Nanobody design against Caldimonas brevitalea glutathione peroxidase

The target was glutathione peroxidase from Caldimonas brevitalea, possibly a single domain of it: MPDRLSIDPKSPHHIAAVFQHEVAIRFNGKERFDVEEYCISEGWIRVPAGKTLDRKGKPLMIKLKGKVEASYK

The starting nanobody (VHH), numbered sequentially rather than by an antibody scheme, was: QVQLQESGGGLVQPGGSLRLSCAASGDDVSSYTLGWYRQSPGKQRELVATILSSGSTDHVYSVKGRFTISRENAKNAWYLQMNSLKPEDTGVYYCHALRFSRPGSWGQGTQVTVSS

The predicted pose of the binder on its target:
Amino acid sequence: MPDRLSIDPKSPHHIAAVFQHEVAIRFNGKERFDVEEYCISEGWIRVPAGKTLDRKGKPLMIKLKGKVEASYK
Amino acid sequence: QVQLQESGGGLVQPGGSLRLSCAASGDDVSSYTLGWYRQSPGKQRELVATILSSGSTDHVYSVKGRFTISRENAKNAWYLQMNSLKPEDTGVYYCHALRFSRPGSWGQGTQVTVSS
Repeated sequence: MPDRLSIDPKSPHHIAAVFQHEVAIRFNGKERFDVEEYCISEGWIRVPAGKTLDRKGKPLMIKLKGKVEASYK
Repeated sequence: QVQLQESGGGLVQPGGSLRLSCAASGDDVSSYTLGWYRQSPGKQRELVATILSSGSTDHVYSVKGRFTISRENAKNAWYLQMNSLKPEDTGVYYCHALRFSRPGSWGQGTQVTVSS
């Protein structure tokens, strides 16, 4: 599994070949479904902060620090 | 697995407009990263536009200002509004849905032809 992976096709961390398979993300032992990017070595996931918007009207993204596991299903 | 069906393709003159729709079934797409891709004859499938579950959008440079992706989670659907169409926009347009912890999915494609 890549150490860092983004769901966003425009990200430099997006790897299209990896997404030809189903990729499961667990954060602190719980499977997450709202992840937009992860990094295993740095120990974070990036998720939307509910419906909070930034100054440009886009959803606020936050990093949650913890144990990240990624696997193919 | 989510199943996807495109609609709205067709033949249009340069400068014209089309609106593509993608209808999803089998799963709720509100948490998915949704996209439109296109494939011209003899070329690889290329990204056109994306819209994240957060609502954030991005468009490739060649369509910026002319195409707009949008999503309607209540209808489990997303769209590509294509304005100021050029012959270079001709190709098969595919919708795509992707998220972690679910299989990704492609539509069957809809033909868009821009010619006089």

All structures and outcomes here are a model's predictions, not lab measurements.

The first trial made the swaps L52→F in CDR2 and L98→W in CDR3. The binder bearing them was predicted to engage the target far more tightly than the starting design did. L98 had rested on the target's I7 and F19. The larger tryptophan kept both, reached P9 and H14, and hydrogen-bonded to the backbone of I7. F52 stayed against the target's D8 and traded E36 for P9. Aromatic rings plausibly suited this largely nonpolar patch, though neither swap was tested alone. The pair was kept in the parent sequence, the best design so far and the base for each next trial.

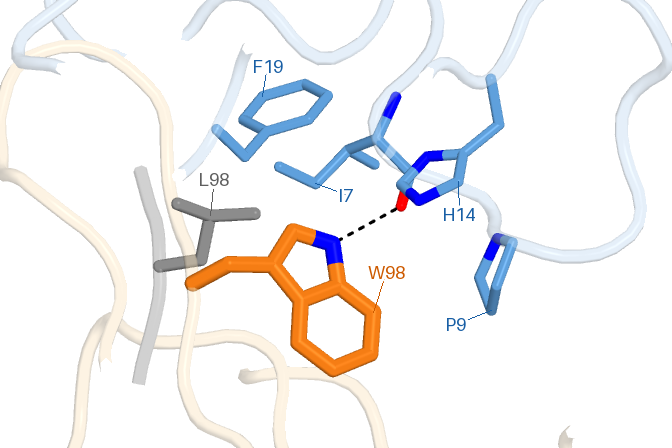
L98→W beside the target's I7, P9, H14 and F19, with the old side chain gray, the new one orange and target residues blue. Only one of the repeated predictions is pictured each time, with dashes for its possible hydrogen bonds; the description keeps to bonds found in a majority of the models.

Trial 2 combined F100→H and S101→G in CDR3. Per the model, binding fell sharply relative to the parent sequence, and the binder could not be placed with confidence. F100 had sat among the target's L5, I7, F19, V23, I25, V35 and Y38, while S101 had paired backbone to backbone with V23. A polar histidine may have suited that hydrophobic pocket poorly, or glycine may have loosened the loop. Both were dropped.

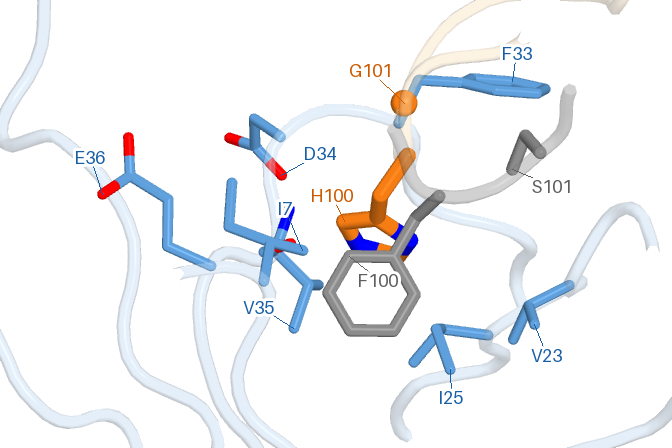
F100→H and S101→G near the target's I7, V23, I25, F33 and V35.

Trial 3, S56→Y in CDR2 with G104→S in CDR3, was flagged as a predicted affinity gain. S56 had only grazed the target's K58, whereas tyrosine lay against both K58 and P59. S104 kept glycine's backbone hydrogen bond to the target's F19, added a side-chain bond to that backbone and packed against the residue. Either swap could have helped, and both entered the parent sequence.

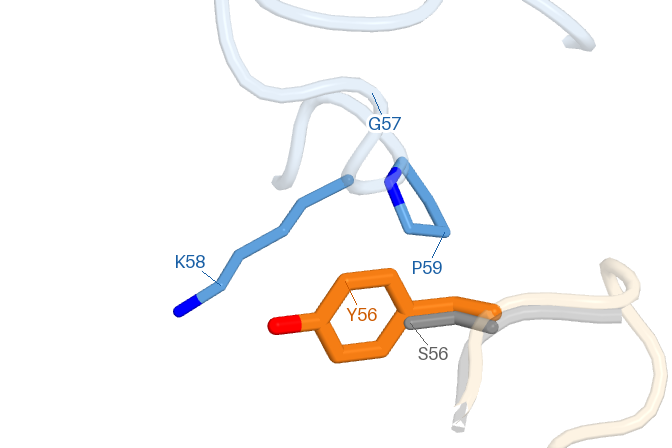
S56→Y beside the target's G57, K58 and P59.

Trial 4 changed the binder by S54→I in CDR2, and the predicted result was essentially no change in binding. Serine had touched the target's P59, and isoleucine reached P48 as well. Elsewhere the binder's F52 gained contact with P9 and its F100 lost contact with E36. The extra nonpolar surface seemed to be tolerated without adding much, so S54 stayed.

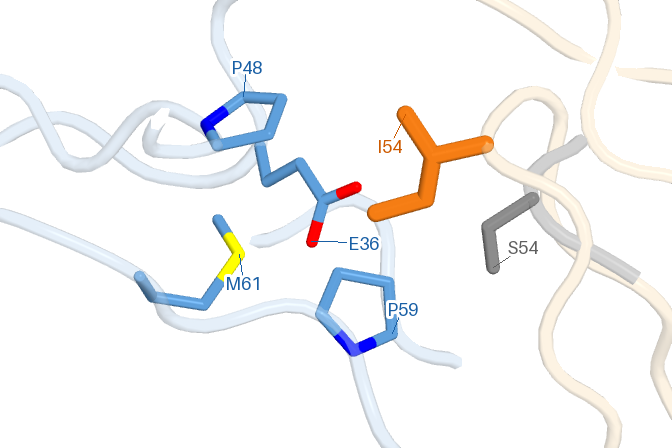
S54→I near the target's E36, P48, P59 and M61.

In trial 5, the variant with F100→M and S101→G had impaired predicted binding. Methionine preserved most of the pocket contacts, losing the target's V23 and E36 and adding S6. Glycine gave up the hydrogen bonds to V23 and the packing on F33, although the binder's R99 found the backbone of F33. Losing the attachment to V23 was a plausible cause, but the swaps were not separated, and neither was kept.

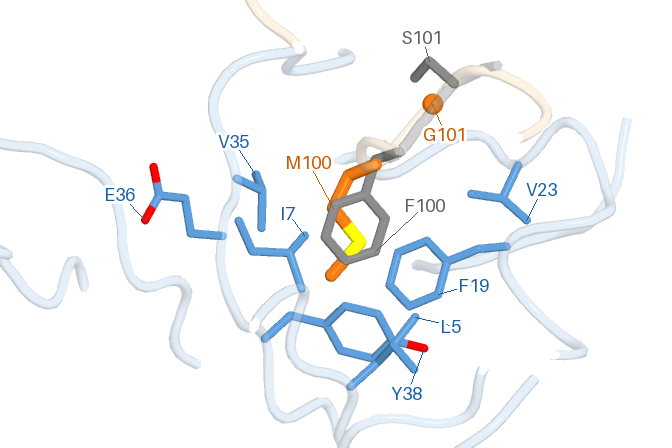
F100→M and S101→G with the target's L5, I7, F19, V23, V35 and Y38.

Trial 6 paired R99→H with S104→N in CDR3. The binder bearing them was predicted to engage the target far less tightly than the parent sequence did, and it had no reliable bound position. R99 had made only glancing contact with the target's I7, F19 and F33, while S104 had been hydrogen-bonded to the backbone of F19. Asparagine may have been too bulky there, or R99 may have supported the loop's shape. The pair was discarded.

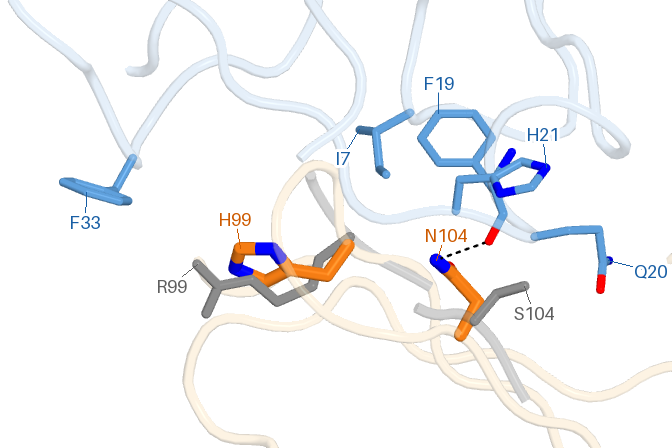
R99→H and S104→N near the target's I7, F19, Q20, H21 and F33.

Trial 7 made the swap Y56→R, and modelled binding moved downward from that of the parent sequence. Arginine left the target's K58 and P59 to form a salt bridge with E36, and the binder's F100 lost its own contact with E36. A charge pair, which water can weaken, apparently did not make up for the lost packing. Y56 stayed.

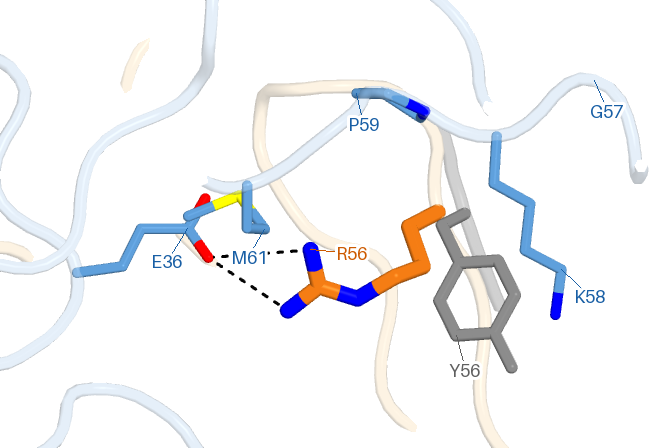
Y56→R among the target's E36, G57, K58, P59 and M61.

Trial 8 tried Y56→D, which was flagged as a predicted affinity loss. Aspartate stayed against the target's K58 and formed a salt bridge with it, but no longer reached P59. Since neither charge had helped, contact with the proline seemed to matter more here than ion pairing. The swap was dropped.

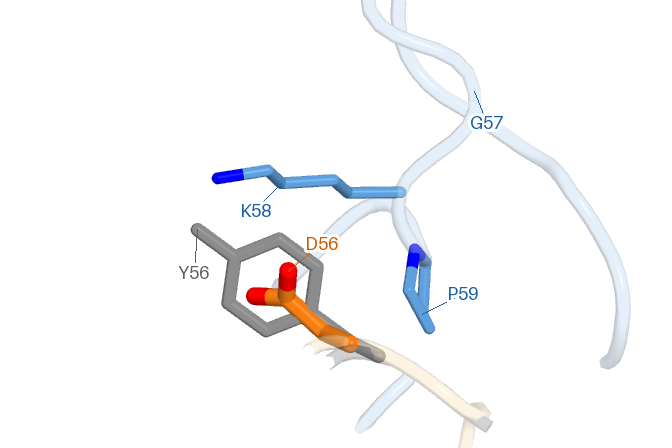
Y56→D beside the target's G57, K58 and P59.

Trial 9 changed CDR3 by S101→A and P103→Y, and the computed outcome was a large decline in binding. Alanine kept the backbone pairing with the target's V23 and the contact with F33, but lacked the hydroxyl that had also bonded to V23. Tyrosine added the target's H21 to proline's contact with E22. These modest differences did not explain so large a drop, though the lost hydroxyl or the loss of proline's rigidity may have contributed. Neither swap was kept.

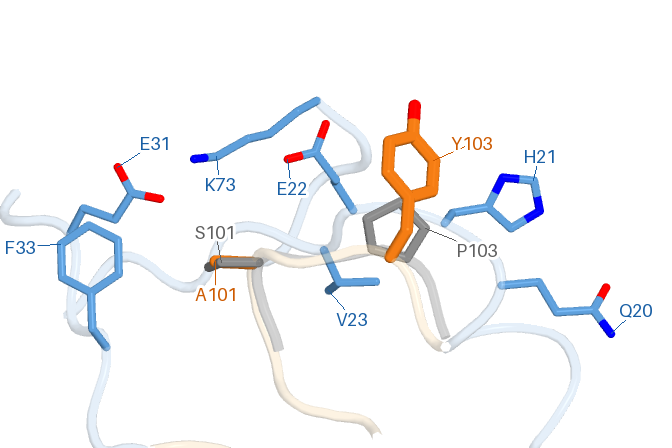
S101→A and P103→Y near the target's H21, E22, V23 and F33.

In trial 10, the Y56→N variant was predicted to bind less well than the parent sequence. Asparagine touched the target's K58 but, like aspartate, missed P59. A neutral polar side chain thus also fell short of tyrosine, suggesting that charge alone had not been the problem. The parent sequence was unchanged.

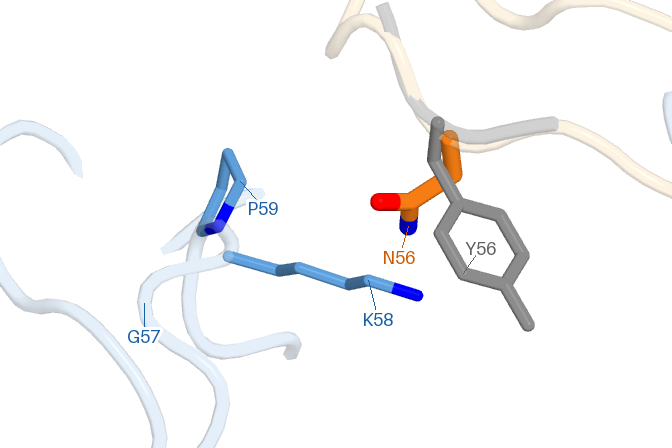
Y56→N beside the target's G57, K58 and P59.

Trial 11 made the swap Y56→G, and the resulting binder was predicted to engage the target more tightly than the parent sequence did. Glycine itself only brushed the target's L53, G57, K58 and P59. However, the binder's F52 now packed on K58 and P59, and its S54 touched P48. Removing the side chain probably let CDR2 settle closer, with F52 taking over the surface that tyrosine had covered. The polar replacements had achieved neither arrangement. G56 joined the parent sequence.

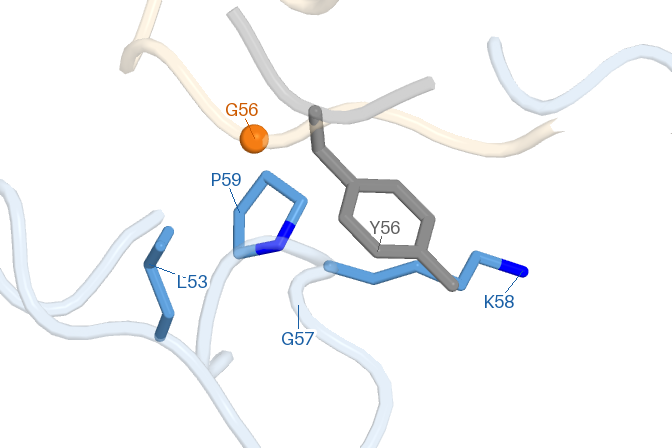
Y56→G beside the target's L53, G57, K58 and P59.

Trial 12 tested D58→S in CDR2. Per the model, binding weakened relative to the parent sequence. The binder's D58 had formed salt bridges with the target's K10 and K58, despite lying near the like-charged D8. Serine hydrogen-bonded to K10 and still touched K58, but could not pair with their charges, and the binder's F52 came away from K58. The attraction to the lysines apparently outweighed the repulsion, and D58 was retained.

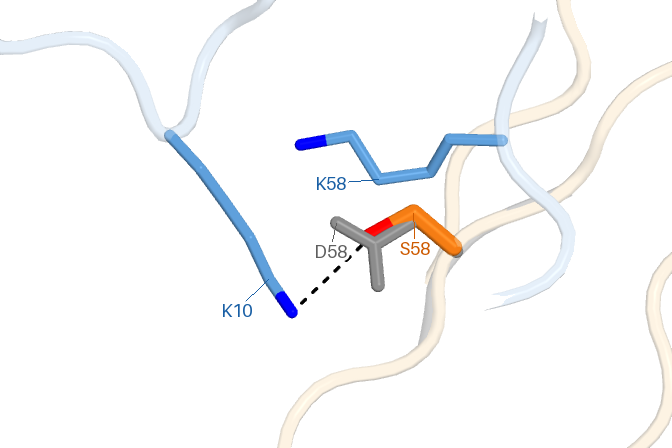
D58→S with the target's K10 and K58.

Trial 13, S54→H with P103→I, was flagged as a predicted loss of affinity. Histidine touched the target's P59 in place of P48, while isoleucine added Q20 and H21 to the contact with E22. The binder's F52 lost K58 and P59, and its T57 lost a backbone hydrogen bond to the target's G57. Histidine may have pushed CDR2 out of its close fit, although replacing the proline could also have been costly. Both were dropped.

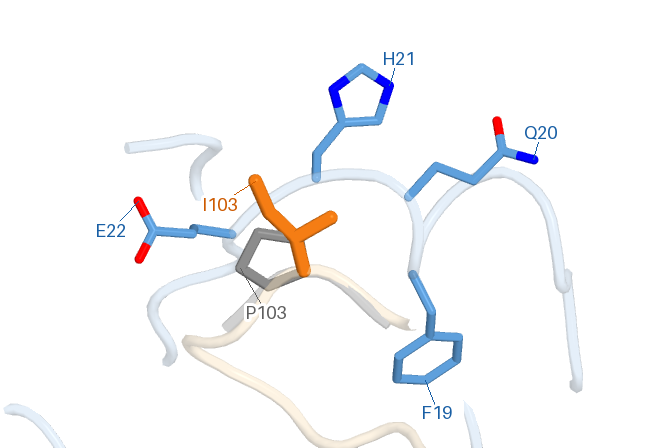
P103→I beside the target's F19, Q20, H21 and E22.

Trial 14 changed CDR2 by S53→D and S54→G, and the predicted result was a steep decline in binding. S53 had lightly touched the target's E36, so aspartate put one negative charge next to another. Glycine lost the contact with P48 and found no stable substitute, and the binder's F52 left the target's K58. Repulsion was a likely contributor, though it was not isolated from the glycine swap. Both serines stayed.

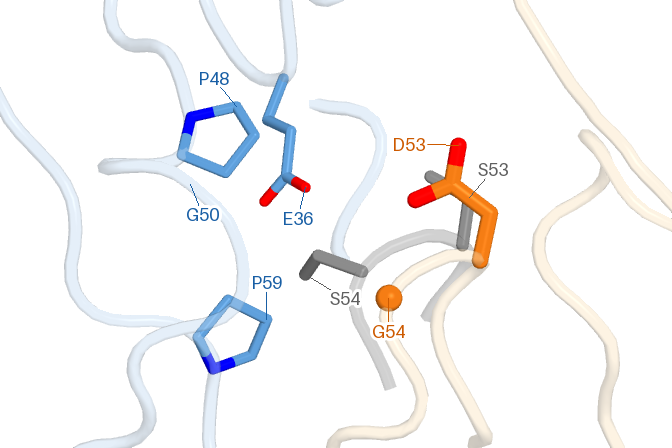
S53→D and S54→G near the target's E36, P48, G50 and P59.

In trial 15, the variant with G56→S and S101→G had severely impaired predicted binding. With serine back at 56, the binder's F52 lost the target's K58 and P59 and its S54 lost P48, undoing the contacts gained in trial 11. G101 kept the backbone pairing with V23 but lost the side-chain hydrogen bond. Both loops may therefore have been weakened, and the pair was rejected.

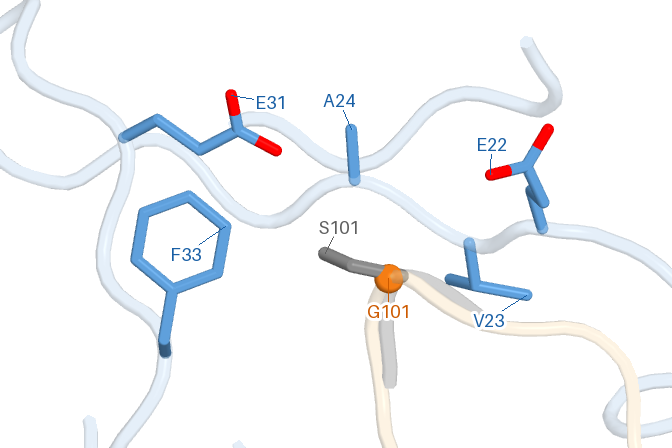
S101→G near the target's E22, V23, A24, E31 and F33.

Trial 16 made the swap F100→I. The binder bearing it was predicted to engage the target about as tightly as the parent sequence did. Isoleucine kept the target's V23 and I25 but lost the rest of the pocket, including L5, I7, F19 and Y38. The contacts did not explain why this cost so little, although a hydrophobic side chain on V23 and I25 may have been enough. With no gain, F100 stayed.

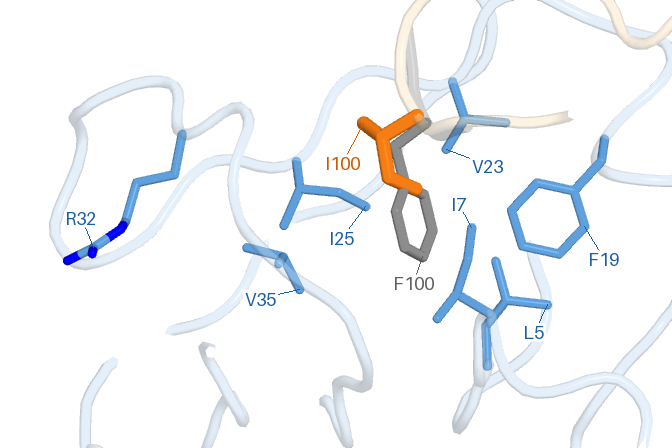
F100→I among the target's L5, I7, F19, V23, I25 and V35.

Trial 17 tested S104→E, and modelled binding moved far below that of the parent sequence. Glutamate packed on the target's F19 and Q20, but the hydrogen bonds to the backbone of F19 were gone, and the binder's W98 lost H14. A long, charged side chain probably could not fit where serine had, which would agree with the asparagine result in trial 6. The swap was dropped.

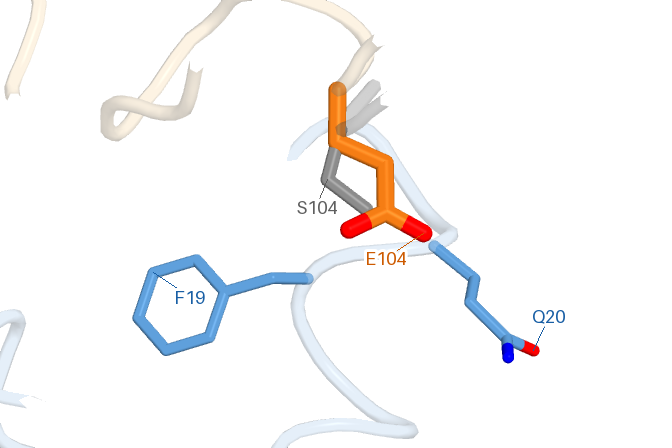
S104→E beside the target's F19 and Q20.

The best design overall was the parent sequence from trial 11, which differed from the start by L52→F, S56→G, L98→W and G104→S. Its interface was modelled with confidence, and it was predicted to bind far better than the starting nanobody.

Its sequence was: QVQLQESGGGLVQPGGSLRLSCAASGDDVSSYTLGWYRQSPGKQRELVATIFSSGGTDHVYSVKGRFTISRENAKNAWYLQMNSLKPEDTGVYYCHAWRFSRPSSWGQGTQVTVSS

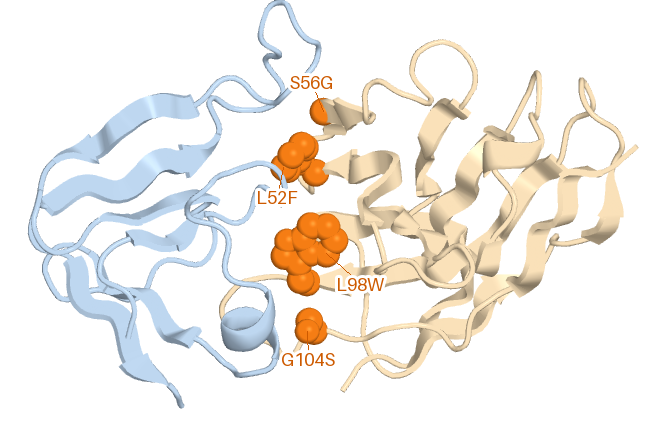
The final complex, with the target pale blue, the binder pale orange and side chains that differ from the start as orange spheres.

In CDR3, the predictions favored hydrophobic side chains held in place by hydrogen bonds to the target's backbone. W98 covered the target's I7, P9, H14 and F19, and position 100 took phenylalanine or isoleucine against V23 and I25. Small serines at 101 and 104 bonded to the backbones of V23 and F19. In CDR2, the predictions favored F52 on the target's I7, D8, K58 and P59, glycine at 56 to make room (with tyrosine second best), and the acidic D58 between the target's K10 and K58. Position 54 accepted serine or isoleucine. The binder's framework L47 and CDR2 T50 also lay on P9 but were never varied.

The predictions disfavored charged or small polar side chains at binder position 56, removal of the charge at 58, and glutamate at 104. On weaker evidence, from paired swaps only, they also argued against an acid at 53 beside the target's E36, histidine at 54, 99 or 100, asparagine at 104, and replacement of S101 or P103.